The starting design is a helical minibinder of 64 residues that lays its second helix across TusB, a sulfurtransferase complex subunit from Spirabiliibacterium. Every structure and outcome here is a computed prediction, and none is a laboratory measurement.

The target sequence is MLYTFSKSYYPEDELSLILANLRVDDAVLLWQEGVMLAQTHRTLLHALQTPCYALAQDIKARNLTALFAELPIIEQIDMAELVRVSERFHPQLAL

The binder starts as MMKEVARRIIERMEKYIDLNSEARFYFDLMEKILETFSEEEIENSPSAKNLIKTMQEIIEEYEQ

The predicted pose of the binder on its target:
Amino acid sequence: MLYTFSKSYYPEDELSLILANLRVDDAVLLWQEGVMLAQTHRTLLHALQTPCYALAQDIKARNLTALFAELPIIEQIDMAELVRVSERFHPQLAL
Amino acid sequence: MMKEVARRIIERMEKYIDLNSEARFYFDLMEKILETFSEEEIENSPSAKNLIKTMQEIIEEYEQ
Repeated sequence: MLYTFSKSYYPEDELSLILANLRVDDAVLLWQEGVMLAQTHRTLLHALQTPCYALAQDIKARNLTALFAELPIIEQIDMAELVRVSERFHPQLAL
Repeated sequence: MMKEVARRIIERMEKYIDLNSEARFYFDLMEKILETFSEEEIENSPSAKNLIKTMQEIIEEYEQ
């Protein structure tokens, strides 16, 4: 399953529960405003055991390039890569 | 041409984005594709065509 985060804020307990229930064949996508989670919930994302992707154009648009340079666990992807990620991990969940 | 097909699919899918999480994801994804890629890039993309087909299949489940 692909867990997609598009909002800049999620209640801490809800986010923690979602991430705690990730399986070995799941992945996380941060895109749109969801790239802000690397700033607001860095510790939770750093503990992930699954692939974690973030859309590079959304990172750049929000001036977060330096922040994501400090988070190599999160793979920065372009739009073509995002389409391929969505084909590889299914179904997709919009959070 | 292909962008126009995609815009019509987005318009149809918008009715279901609050009912179906995949519908929300594909709606947002296709909007970003249309903002990012040229008409030629979309027409030459098997992935973009497959995405349109997937979106149509989701819509058809609600419009039966």

In the middle of that helix, binder Phe25 and Leu29 rest against a largely nonpolar patch around target Trp31. At one end, binder Ser21 and Glu22 lie beside the target stretch from Pro91 to Ala94. At the other, binder Lys32 forms a salt bridge with target Asp58, while binder Ile33, Thr36 and Phe37 cover target Met79 and Val83. From the fourth helix, binder Ser47 hydrogen bonds to target Glu87. All mutations are in the binder, and each design is built on and compared with the best so far, the incumbent.

Might p.Tyr26Lys + p.Ile33Val be expected to bind the target more poorly? No; it should bind better. Lys26 keeps the tyrosine's hydrogen bond to target Gln92 without pressing against it, and the smaller Val33 only grazes target Met79 and Val83. Elsewhere, binder Glu22 gains a backbone hydrogen bond with target Gln92, binder Phe25 reaches target Leu29, and binder Asn50 hydrogen bonds to target Glu87. Shedding bulk may let the binder settle more closely, though neither mutation can be credited alone. Both carry forward.

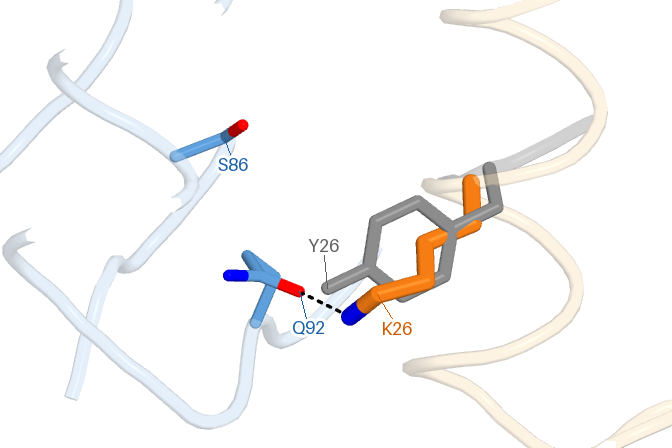
The p.Tyr26Lys site, with the old side chain in gray, the new one in orange, and target Ser86 and Gln92 in blue. Here and below, any dashes link polar atoms that lie close in one sampled model; the discussion ignores those that don't recur across predictions.

What's the likely effect of p.Glu22Met + p.Asn50Glu? Likely a loss in binding. Met22 still leans on target Pro91 but loses the backbone hydrogen bond to target Gln92. Glu50 gives up the hydrogen bond to target Glu87 and puts like charges near each other. Binder Lys32 also slips off target Trp31 and Leu55. Either mutation could be responsible, and neither is kept.

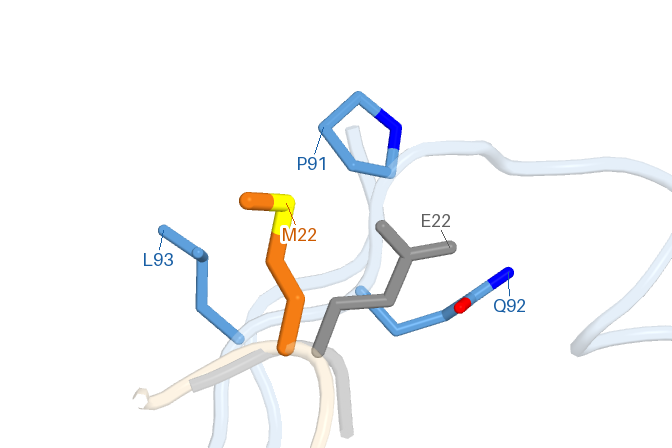
The p.Glu22Met site beside target Pro91, Gln92 and Leu93.

Does p.Leu29Asp leave predicted binding unchanged? No, it falls sharply. The leucine nestles against target Trp31 and Leu82, whereas with aspartate the binder has no reliable placement. A short, charged side chain probably fills this greasy spot poorly and is costly to strip of water. The incumbent stays.

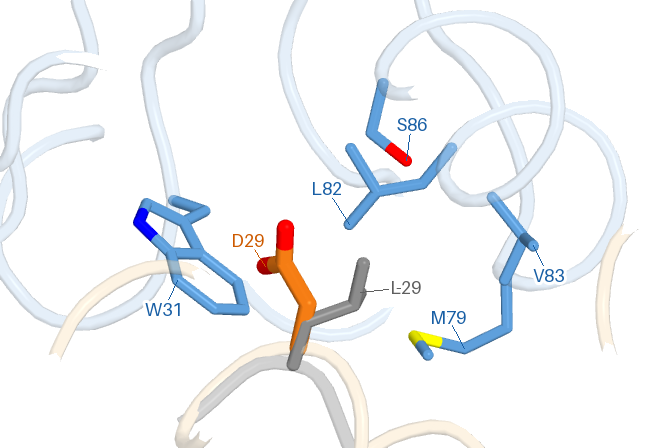
The p.Leu29Asp variant laid onto the incumbent's pose, near target Trp31, Leu82 and Val83.

Should we expect p.Phe25Gln to bind more poorly? Yes, much poorer binding is expected, so it is dropped. The phenylalanine ring lies among target Thr4, Leu29, Trp31, Ser86 and Gln92. With glutamine, no convincing complex emerges, presumably because a flexible, polar side chain cannot replace that broad nonpolar face.

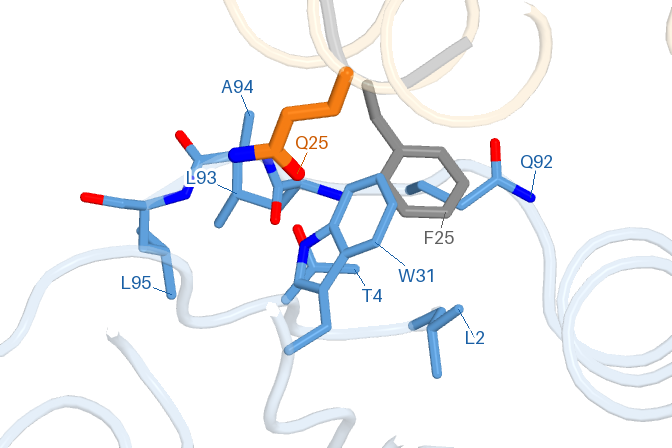
The p.Phe25Gln variant overlaid on the incumbent's pose, among target Thr4, Trp31 and Gln92.

What is p.Leu29Glu likely to do? A large loss in binding is predicted. Glutamate reaches farther than aspartate, yet the binder's position is again uncertain. That suggests the trouble beside target Trp31 and Leu82 goes beyond length to the charge itself. Leucine stays.

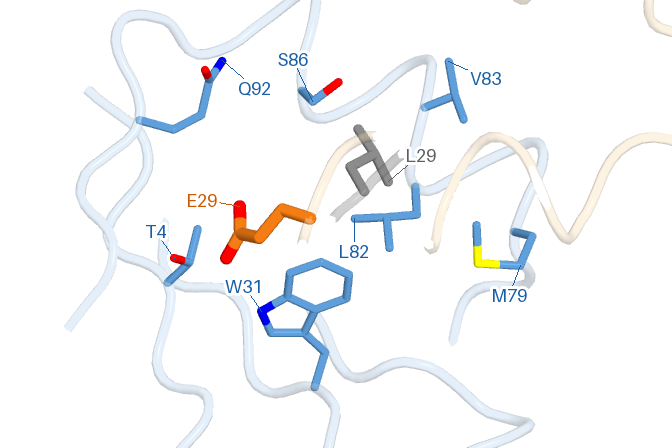
The p.Leu29Glu variant placed on the incumbent's pose, facing target Trp31, Leu82 and Ser86.

Is predicted binding the same after p.Asp28Lys + p.Leu29Ala? No, it drops steeply. Both original residues touch target Trp31, and the variant finds no dependable way to sit. Alanine adds no charge, so lost nonpolar bulk at binder position 29 may be harmful in itself, although the charge reversal next door clouds that reading. The pair is discarded.

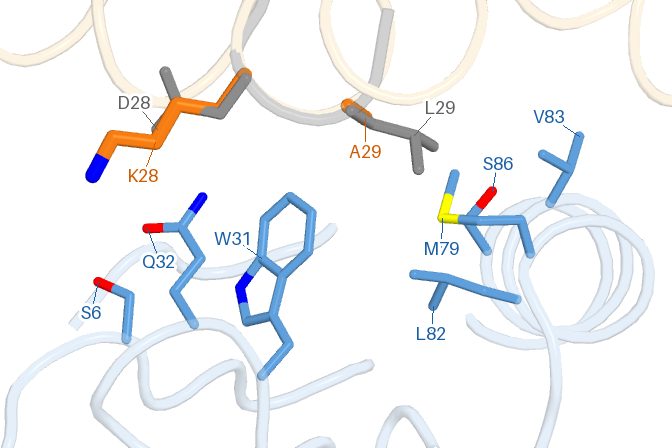
The p.Asp28Lys + p.Leu29Ala variant laid onto the incumbent's pose, near target Trp31, Gln32 and Leu82.

Might p.Phe25Asp + p.Lys26Leu be expected to weaken binding? Yes, far weaker binding is expected. A charge replaces the ring beside target Trp31, and leucine's side chain cannot make lysine's hydrogen bond to target Gln92. The complex cannot be modelled with confidence. Given the glutamine result, losing the ring is plausibly enough to explain this, and the incumbent stands.

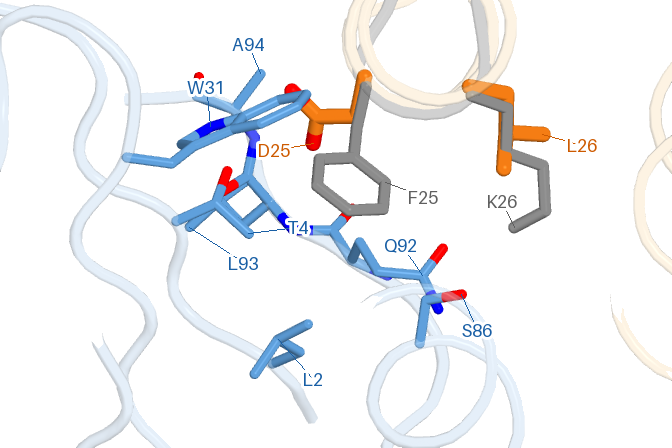
The p.Phe25Asp + p.Lys26Leu variant on the incumbent's pose, with target Thr4, Trp31, Ser86 and Gln92.

What's the likely effect of p.Ala48Ile? Likely a gain in binding. Alanine on the binder's fourth helix hardly reaches target Val83, while isoleucine sits firmly against it. The added hydrophobic contact seems to outweigh binder Lys32 losing touch with target Leu55. This becomes the incumbent.

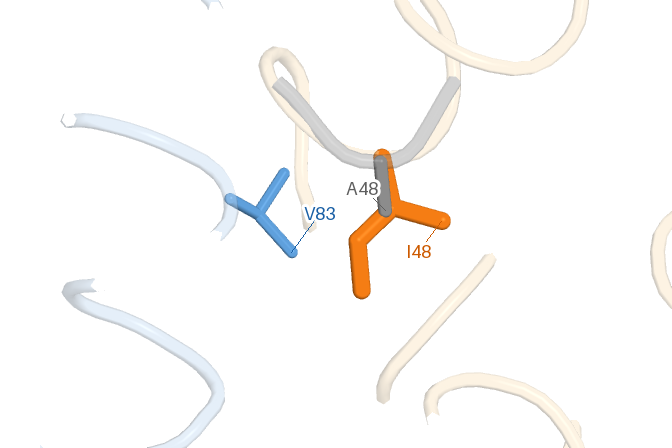
The p.Ala48Ile site opposite target Val83.

Does p.Glu22Asp + p.Phe25Met leave modelled binding where it is? No, it goes down a long way. Asp22 keeps the glutamate's contacts and adds a hydrogen bond to the backbone of target Gln92. Met25 still meets target Thr4, Trp31 and Gln92 but misses target Leu29 and Ser86. Being nonpolar may not suffice without the ring's shape, though the pairing prevents firm blame. Neither mutation is kept.

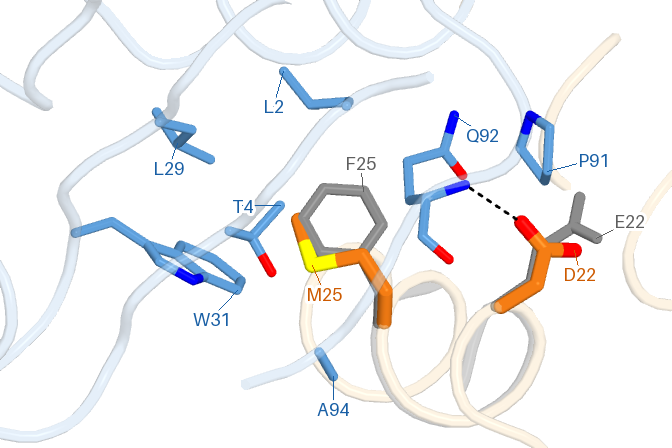
The p.Glu22Asp + p.Phe25Met sites with target Thr4, Leu29, Trp31, Pro91 and Gln92.

Would p.Pro46Lys be expected to bind less well? No; better binding is predicted, and the mutation carries forward. Neither residue makes lasting contact with the target, so the contacts do not explain the gain. Replacing proline might change how the start of the binder's fourth helix sits.

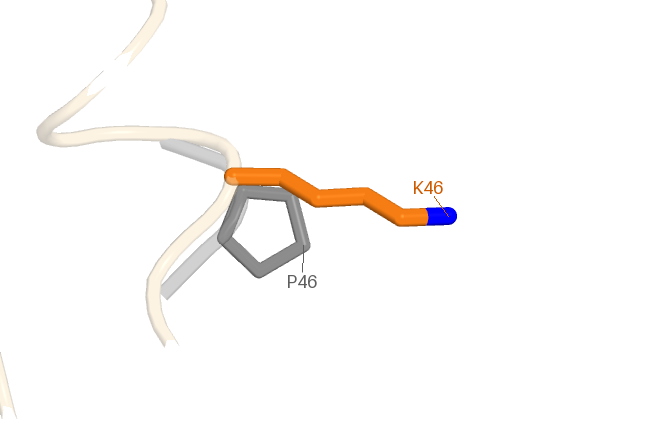
The p.Pro46Lys site, with no target residue close enough to draw.

How is p.Glu22Gln + p.Lys32Arg likely to affect binding? A gain is predicted. In the incumbent, Lys32 touches only target Met79, its original salt bridge having lapsed. Arg32 keeps that contact and pairs with target Asp58, perhaps helped by its longer reach and broad charged tip. Gln22 stays on target Pro91 and trades the backbone hydrogen bond with target Gln92 for close packing. The two share the credit and join the incumbent.

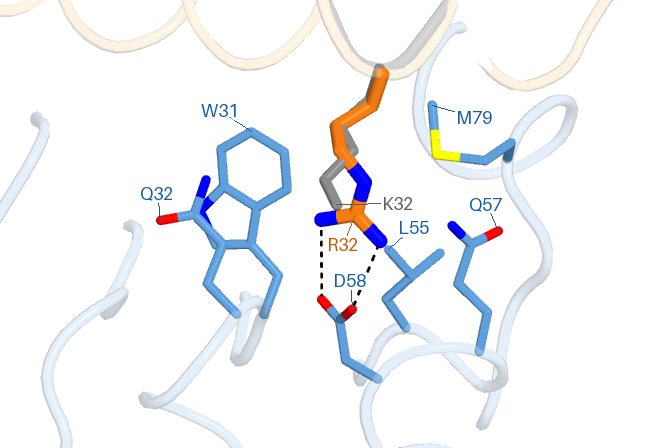
The p.Lys32Arg site near target Trp31, Asp58 and Met79.

Does predicted binding hold steady with p.Arg24Glu + p.Val33Leu? No, it declines. Glu24 touches target Ala94 as arginine does, and Leu33 makes fuller contact with target Met79 and Val83, but binder Asn50 loses its hydrogen bond to target Glu87. Extra bulk may nudge the fourth helix away, or the charge reversal may be unfavorable. Both mutations are set aside.

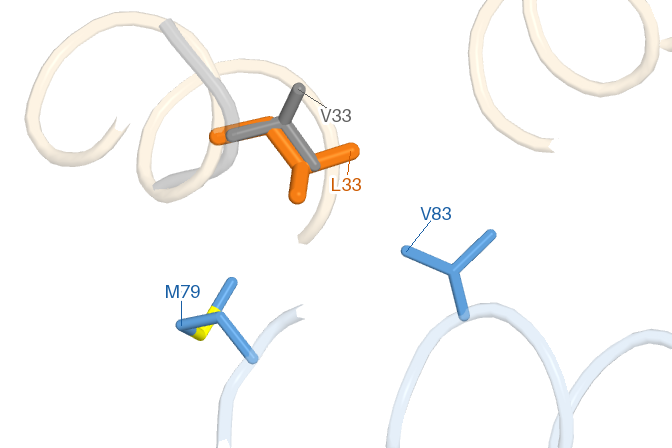
The p.Val33Leu site beside target Met79 and Val83.

Might p.Thr54Ser be expected to bind more poorly? No; binding should be similar. Neither side chain engages the target consistently from this spot on the fourth helix, so the missing methyl group seems to matter little. The incumbent keeps threonine.

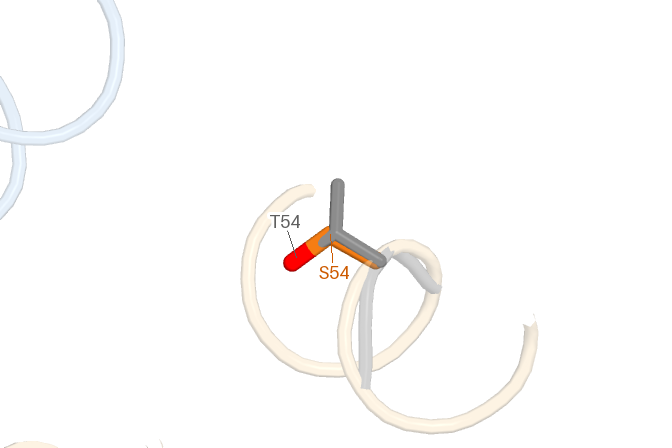
The p.Thr54Ser site, with no target residue within drawing range.

What's the likely result of p.Ile9Val + p.Gln56Glu? An improvement in predicted binding, so both are kept. These positions, on the binder's first and fourth helices, have no persistent target contact before or after. The contacts offer no explanation, though a change in the binder's own packing or charge is possible.

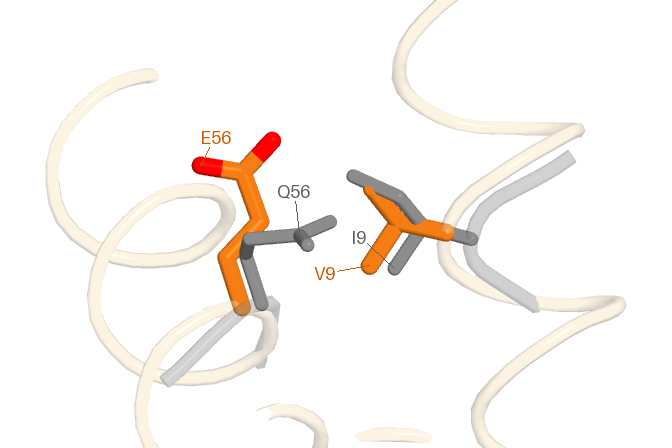
The p.Ile9Val + p.Gln56Glu sites, with no target residue near enough to show.

Does p.Asp28Ser + p.Lys46Leu leave predicted binding unchanged? Yes, essentially, and the incumbent stays. Ser28 rests on target Trp31 as aspartate does, and binder position 46 still has no stable contact with the target. Neither original charge appears essential, unless the effects cancel.

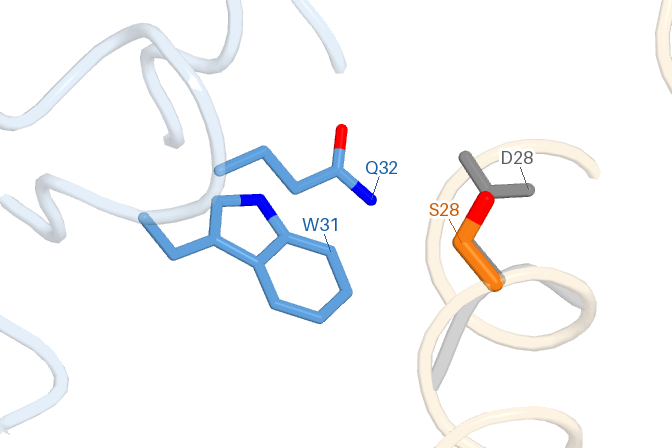
The p.Asp28Ser site next to target Trp31 and Gln32.

Should p.Phe25Leu + p.Asn50Val be expected to bind more poorly? Yes, much poorer binding is predicted. The binder shifts, and Leu25 leaves the patch around target Trp31 to merely brush target Tyr10, Glu14 and Leu95. Val50 loses the hydrogen bond to target Glu87, and binder Ile48 comes off target Val83. Losing the ring and the polar link together probably unseats the binder, and the pair is dropped.

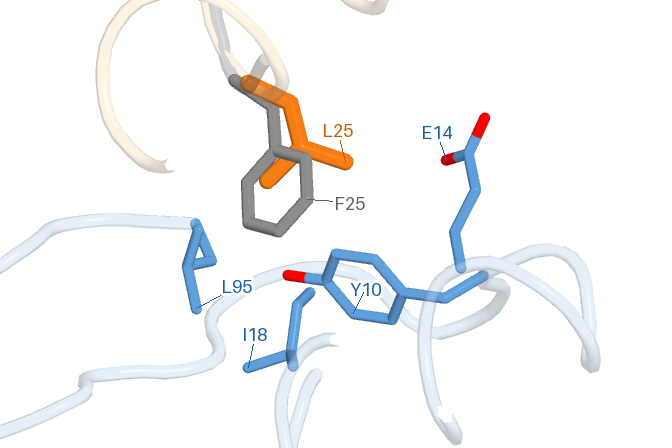
The p.Phe25Leu site with the old binder laid onto the new pose, near target Tyr10, Glu14, Ile18 and Leu95.

The best design overall is therefore p.Ile9Val + p.Glu22Gln + p.Tyr26Lys + p.Lys32Arg + p.Ile33Val + p.Pro46Lys + p.Ala48Ile + p.Gln56Glu. It is predicted to bind far better than the starting design, with a confidently modelled interface.

Its sequence is MMKEVARRVIERMEKYIDLNSQARFKFDLMERVLETFSEEEIENSKSIKNLIKTMEEIIEEYEQ

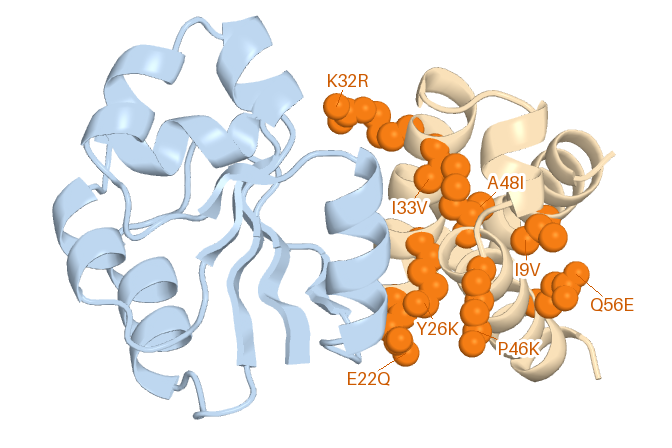
The whole final complex, with the target in pale blue, the binder in pale orange and side chains that differ from the start as orange spheres.

Against TusB, the predictions favor a hydrophobic center on the binder's second helix: an aromatic Phe25 among target Thr4, Leu29, Trp31, Ser86 and Gln92, and a bulky, nonpolar Leu29 against target Trp31 and Leu82. Binder Ile48 usefully extends that surface to target Val83, while binder Thr36 and Phe37 cover target Met79.

Around this center, the favored design makes polar links from binder Arg32 to target Asp58, binder Lys26 to target Gln92, binder Ser47 and Asn50 to target Glu87, and binder Ser21 to the backbone of target Ala94, though none is tested alone. The predictions argue most strongly against replacing the ring at binder position 25 or putting an acid at 29. More tentatively, they discourage shrinking binder residue 29, enlarging 33 or giving up the hydrogen bond donor at 50.